Fitting a helical minibinder to ribosomal protein uS8

The surface in question is a patch of loops, edged by short stretches of helix and strand, on the small ribosomal subunit protein uS8 from Methanococcus maripaludis. It offers a mix of polar side chains, exposed backbone and hydrophobic groups.

The target sequence is: MSLMDPLANALNHVSNCESVGKNVAYLKPASKLIGRVLNVMQDQGYIGNFEYIEDGKAGVYKVDLIGQINKCGAVKPRYAVKNHDFEKFEKRYLPAKGFGLLIVSTPKGLMTHDEARNAGVGGRLISYIY

The 66-residue binder starts as: MSEEQREKRARIEARMAERERRKDQLLKALWEDRGKEDPEFFEAIYRAVMARDEAHERTDEEELRQ

Folding the sequences together gives this model.
């Protein structure tokens, strides 16, 4: 894990915690990007609630884990992807057709690759979850 | 049993049920998509999924005893 990428570190920690059956993960440091990724994951049913905890620094996210994540991580590099090109990255990062999601940074905000495809926008790949 | 404990039990049981549902969904999709043609790939994912599931089952069962 790289100290230069807090998102990658956070998602790797979530993945590790899920793999050993923990019910909670603490993600440090918090950031707006990490919070937005967590929000997408929560909306899609991959995690439970999460809360921001002030620690006198950047803060910490306490994330309820519900055993729904088989693996997650950051996409490196953050590939620029056109709205009709998501399929090859689905095959690269996700285990089966229609299973899992990619999170994409678009001009309309962070969203899933299915949402980006439906909105007719491309963007930069941020992370994968399955 | 207190109201708080009843709510905790319900939350844990719902979590266990949803985990089982999603596990079945993944394994079915994996088998249908590429597992039939690549059984070693299917077996590798299957083992990882079952190990993770067993880990969460142990944690959930311990919490239910408290």
């Amino acid at each position: 894990m790289s100290l230069m990428d807090p998102l990658a570190n956070a998602l790797n920690h979530v993945s590790n915690c899920e793999s050993v059956g923990k019910n909670v993960a603490y993600l440090k440091p918090a950031s707006k990007l990490i919070g937005r990724v967590l929000n997408v994951m929560q909306d899609q049913g991959y995690i439970g609630n999460f809360e921001y905890i002030e620690d006198g620094k950047a803060g910490v996210y306490k994330v309820d884990l519900i055993g729904q994540i088989n693996k997650c991580g950051a996409v490196k590099p953050r590939y620029a992807v056109k709205n009709h090109d998501f399929e090859k990255f689905e095959k690269r990062y996700l285990p089966a057709k229609g299973f899992g999601l990619l999170i994409v940074s678009t001009p309309k905000g962070l969203m899933t690759h299915d949402e980006a495809r439906n909105a007719g926008v491309g963007g930069r790949l941020i992370s994968y979850i399955y | 049993m207190s109201e708080e404990q009843r709510e905790k039990r319900a939350r844990i049981e719902a979590r266990m049920a949803e985990r089982e549902r999603r596990k079945d969904q993944l394994l079915k999709a994996l088998w249908e998509d590429r597992g039939k043609e690549d059984p070693e790939f299917f077996e590798a994912i299957y083992r990882a999924v079952m190990a993770r599931d067993e880990a969460h089952e142990r944690t959930d069962e311990e919490e239910l005893r408290q």

All structures here are computed, as is every verdict on whether a change helps, harms or leaves binding alone; nothing is measured. Each mutant is built on the running best and compared with it.

What does E63L do in the binder's second helix? The starting design cannot be placed reliably on the target, so the partners of Glu63 are unknown. The mutant ranks better and becomes the running best. Leu63 only grazes the target's Asn23, too little to explain the gain.

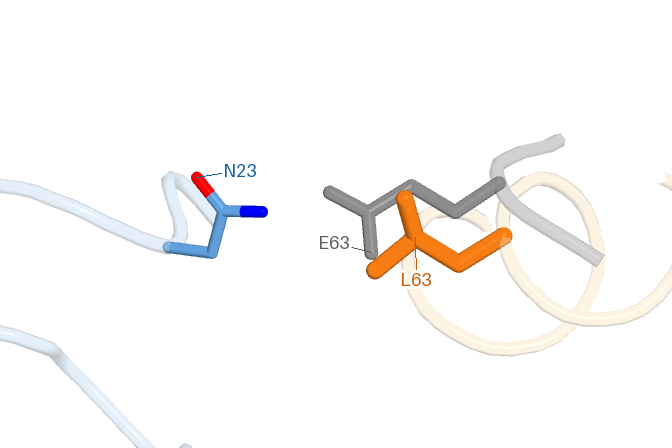
E63L beside target Asn23, with the old side chain in gray, the new one in orange and the target residue in blue. Here and below, any dashes link polar atoms that lie close in one sampled model; only those that persist from model to model count as bonds in the text.

How do L26F and D33S fare together in the first helix? Leu26 rests against target Pro95 and Phe99, while Asp33 touches target Ala96 and hydrogen-bonds to the Lys97 backbone. Predicted binding is stronger, and both substitutions are kept. Phe26 retains the leucine's partners and also reaches target Asn70 and Tyr130, while Ser33 does what the aspartate did. Binder Leu30 gains contact with target Ala96, and binder Arg52 bonds to the target's Ile69 backbone. The larger ring plausibly fills this partly aromatic patch better, though this mutant cannot separate the two changes.

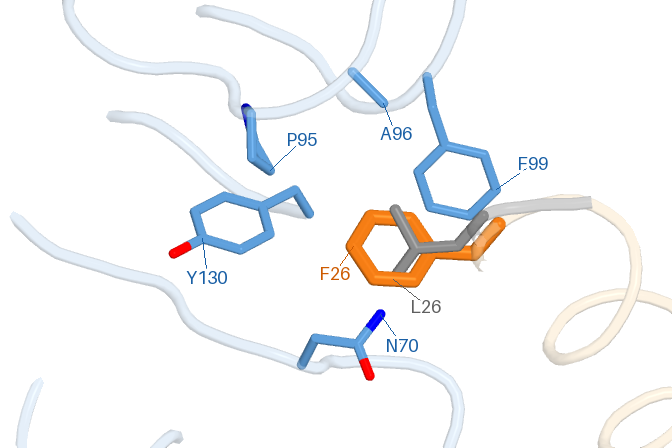
L26F among target Asn70, Pro95, Ala96, Phe99 and Tyr130.

What about S33D, I45K and V49T? Ser33 sits at target Ala96 and Lys97, and in the second helix Ile45 and Val49 lightly brush target Pro95 and Asn70, respectively. The combination ranks worse and is dropped. Asp33 adds packing against Lys97, Lys45 hydrogen-bonds to target Tyr130, and Thr49 to Asn70. However, binder Leu30 and Arg52 lose their packing with target Ala96 and Ser19. The new bonds may not repay the cost of stripping water from polar groups.

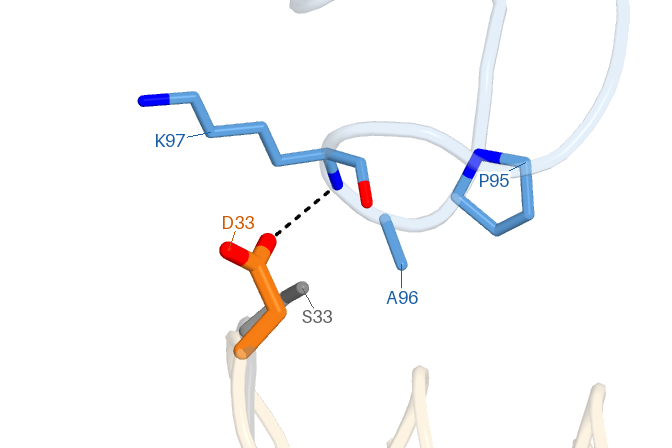
S33D with target Pro95, Ala96 and Lys97.

What happens with S33K and R34F? Ser33 bonds to the target's Lys97 backbone, and Arg34 just reaches target Pro95. The pair is predicted to be deleterious and is set aside. Lys33 lies against target Ala96 and Lys97, and Phe34 against Pro95 and Ala96, but the backbone bond disappears and binder Leu30 loses Pro95 and Ala96. The newcomers may crowd out a useful neighbor.

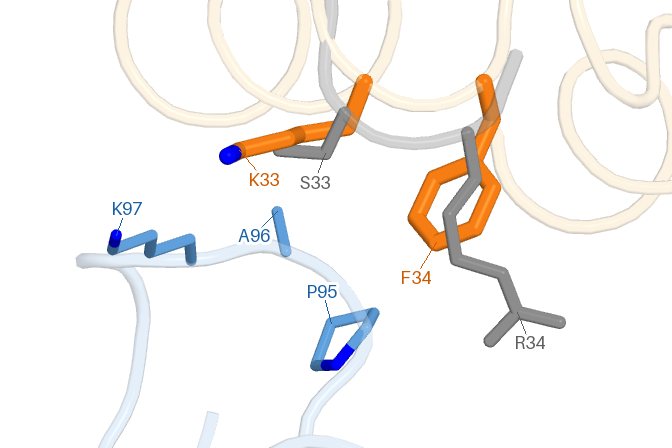
S33K and R34F near target Pro95, Ala96 and Lys97.

How does the binder respond to R52Q? Arg52 contacts target Glu18, Ser19, Ile69 and Asn70, with hydrogen bonds to the Ile69 and Asn70 backbones and the Asn70 side chain. The substitution is predicted to be neutral, so arginine stays. Gln52 bonds to the backbones of target Glu18 and Ile69 and still touches Glu18 and Ser19, although some packing elsewhere is lost. A neutral hydrogen-bond donor can apparently stand in for the charged one.

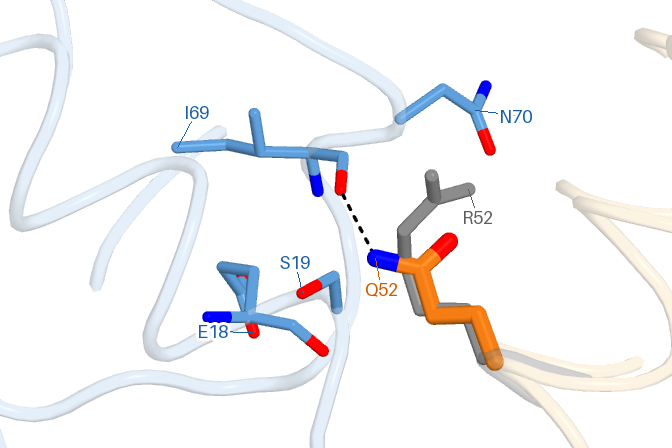
R52Q with target Glu18, Ser19, Ile69 and Asn70.

What does V49T do alone? Val49 makes only glancing contact with target Asn70. This mutant is a poorer predicted binder, and valine remains. Thr49 is just as loosely engaged, while binder Phe26 loses target Asn70 and Tyr130, and binder Arg52 loses target Glu18. Since threonine is about the size of valine, the likely trouble is its hydroxyl, which may unsettle nearby packing.

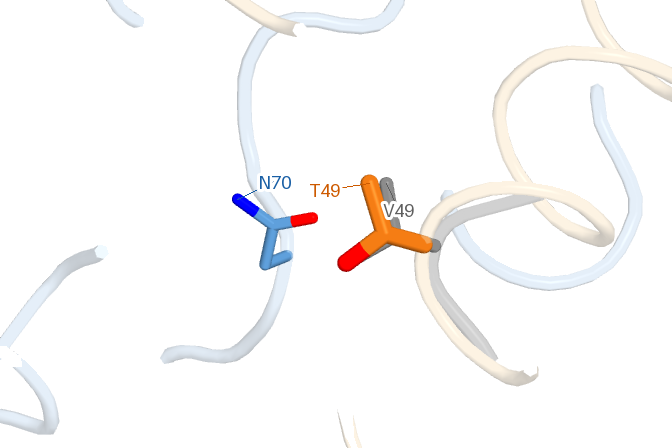
V49T beside target Asn70.

What follows from F26L, with Ser33 left in place? Phe26 spans target Asn70, Pro95, Phe99 and Tyr130. The reversal is expected to reduce affinity and is not kept. Leu26 holds only Pro95 and Phe99, binder Leu30 slips from target Ala96, and Ser33 loses its backbone bond. This isolates a benefit of phenylalanine, probably its greater reach across the patch.

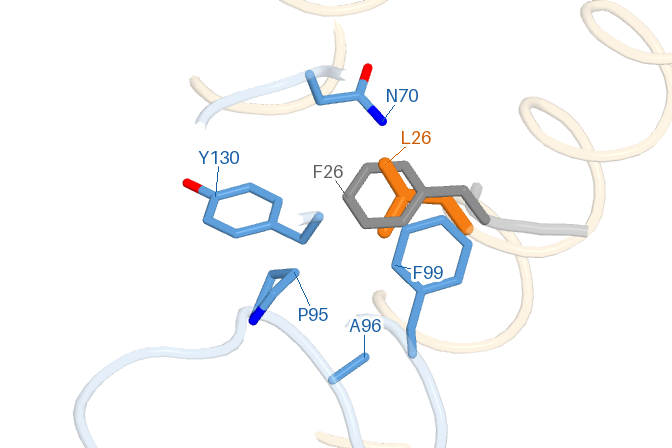
F26L among target Asn70, Pro95, Ala96, Phe99 and Tyr130.

How do A10E, S33D and V49T combine? Ala10 has no lasting contact with the target, Ser33 sits at target Ala96 and Lys97, and Val49 skims target Asn70. Predicted binding is weaker, so the running best stands. Glu10 finds no steady partner, Asp33 adds packing with Lys97, and Thr49 hydrogen-bonds to Asn70. Binder Phe26 loses target Tyr130, and binder Leu30 and Arg52 also give up contacts. V49T is a reasonable suspect, given its effect alone.

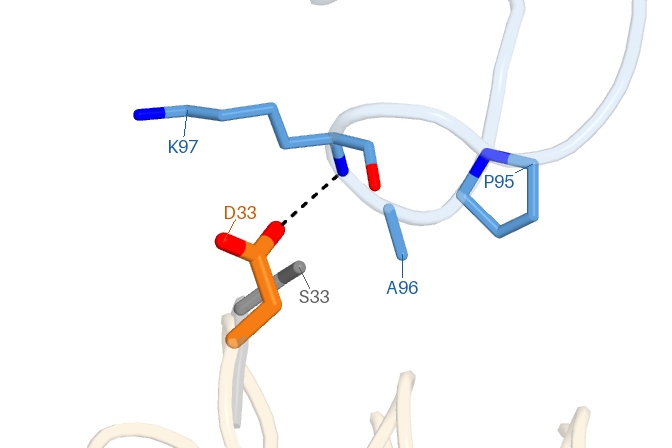
S33D alongside target Pro95, Ala96 and Lys97.

And if S33D comes with D38N and F41Y? Ser33 again starts at target Ala96 and Lys97, Asp38 in the binder's loop has no steady partner, and Phe41 grazes target Pro95. This mutant ranks about the same and is not adopted. Each new residue behaves much like the old. Binder Ala29 gains target Phe99 and binder Arg34 bonds to the target's Leu94 backbone, perhaps offsetting packing lost by binder Phe26 and Leu30. Aspartate at 33 thus seems tolerable in this company.

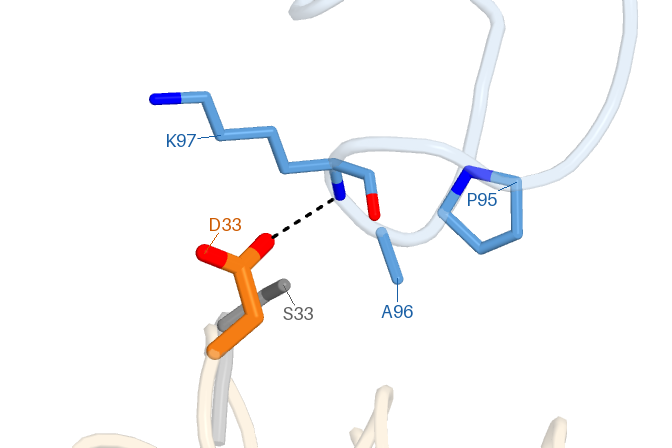
S33D and the target loop residues Pro95, Ala96 and Lys97.

What comes of Q25A, K36P and F41L? Gln25 leans on target Phe99, Lys36 has no regular target contact, and Phe41 just meets target Pro95. The result is a better predicted binder, and all three substitutions are carried forward. Ala25 still touches Phe99, while Pro36 and Leu41 make no steady contact. Binder Ala29 and Val49 now settle against target Phe99 and Asn70, though some contacts go, including that of binder Phe26 with Pro95. The helices may sit a little differently, but no single substitution can take the credit.

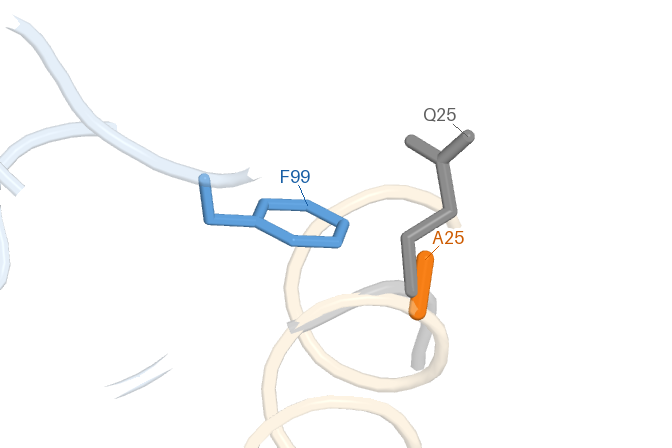
Q25A next to target Phe99.

What is the effect of R52W with H56Y? Arg52 now touches target Ser19 and bonds to Asn70 and the Gly67 backbone. His56 bonds to the side chain and backbone of target Glu18 and lies against Gly21 and Gly67. The mutant ranks far worse and is discarded. It has no dependable position on the target, so new contacts cannot be read. The bulkier rings probably disrupt a close-fitting polar network, though either could be responsible.

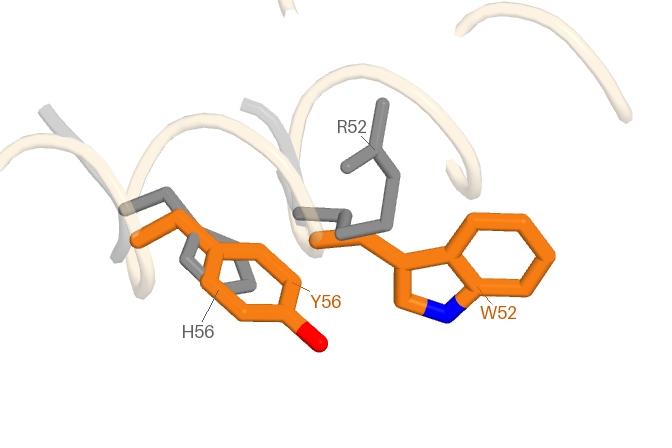
R52W and H56Y, with the old binder laid onto the new pose.

Where does A25I lead? Ala25 lies against target Phe99. Predicted binding is essentially unchanged, and alanine stays. Ile25 touches the same ring while binder Ala29 loses it, so the extra bulk seems only to redistribute contact.

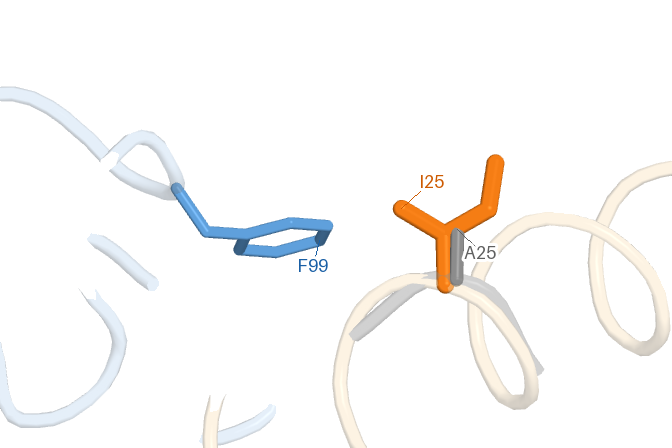
A25I next to target Phe99.

How do I45W, R52V and A55L perform? Ile45 rests on target Pro95, Arg52 engages target Ser19, Gly67 and Asn70, and Ala55 meets target Val20. The set is predicted to be strongly deleterious and is rejected. Once more, the binder cannot be placed with any certainty. Valine's side chain cannot replace arginine's hydrogen bonds, and the larger residues at 45 and 55 may clash, but these causes cannot be told apart.

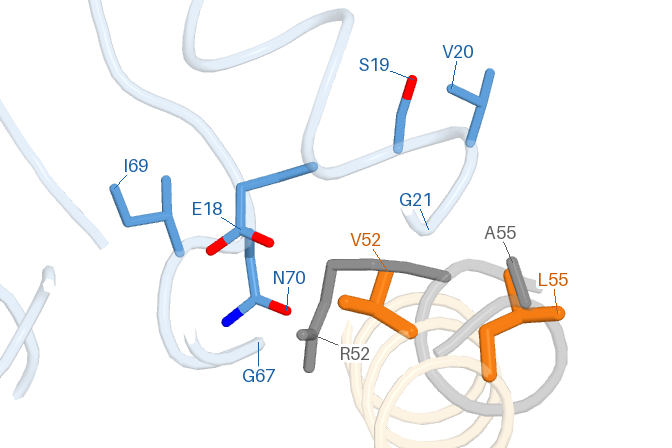
R52V and A55L with target Glu18, Ser19, Val20, Gly21, Gly67, Ile69 and Asn70.

What do D38N and T59S change? Asp38 has no steady target partner, and Thr59 hydrogen-bonds to the backbone of target Gly21. The pair ranks worse and is left out. Asn38 remains unengaged, Ser59 keeps the bond, and binder Arg19 and Arg52 even gain bonds to the target backbone. The contacts do not explain this result.

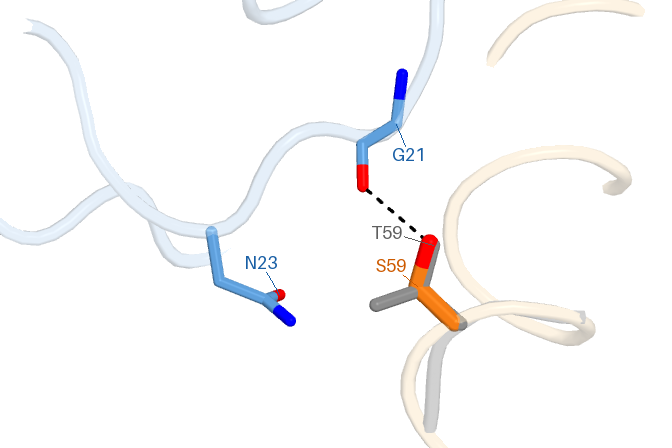
T59S near target Gly21 and Asn23.

The overall best design carries Q25A, L26F, D33S, K36P, F41L and E63L. It ranks far better than the start, and its interface is predicted with moderate confidence.

Its sequence is: MSEEQREKRARIEARMAERERRKDAFLKALWESRGPEDPELFEAIYRAVMARDEAHERTDEELLRQ

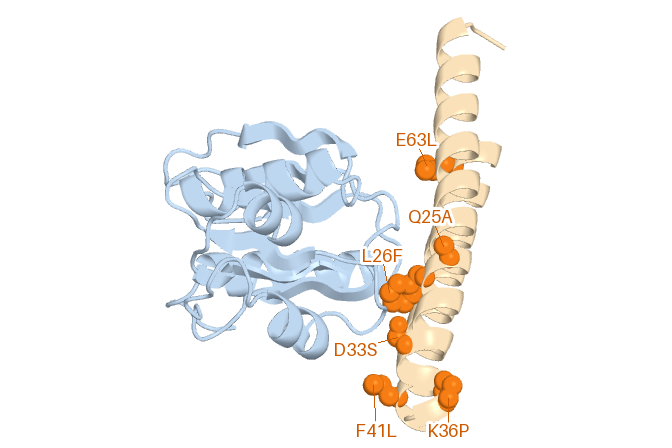
The final complex, with the target in pale blue, the binder in pale orange and side chains that differ from the start as orange spheres.

The predictions favor a binder with two kinds of surface. The first is largely hydrophobic and covers target Pro95, Ala96, Phe99 and Tyr130. Here binder position 26 does better with phenylalanine than leucine, accompanied by Ala29, Leu30 and Ile45, and position 25 accepts alanine or isoleucine. At the rim, binder Ser33 and Arg34 hydrogen-bond to the target backbone, and replacing them together with lysine and phenylalanine is disfavored. Position 49 prefers nonpolar valine, as every mutant with threonine there ranks worse.

The second surface is more polar and meets target Glu18 to Gly21 and Ile66 to Asn70. Binder Arg22, Arg52, His56 and Thr59 supply its hydrogen bonds, with glutamine an acceptable alternative at 52 and a small Ala55 against target Val20. The largest predicted losses come when position 52 turns hydrophobic and nearby side chains grow, so such combinations are best avoided. Extra hydrogen bonds alone do not ensure stronger predicted binding, especially when existing packing is lost along the way.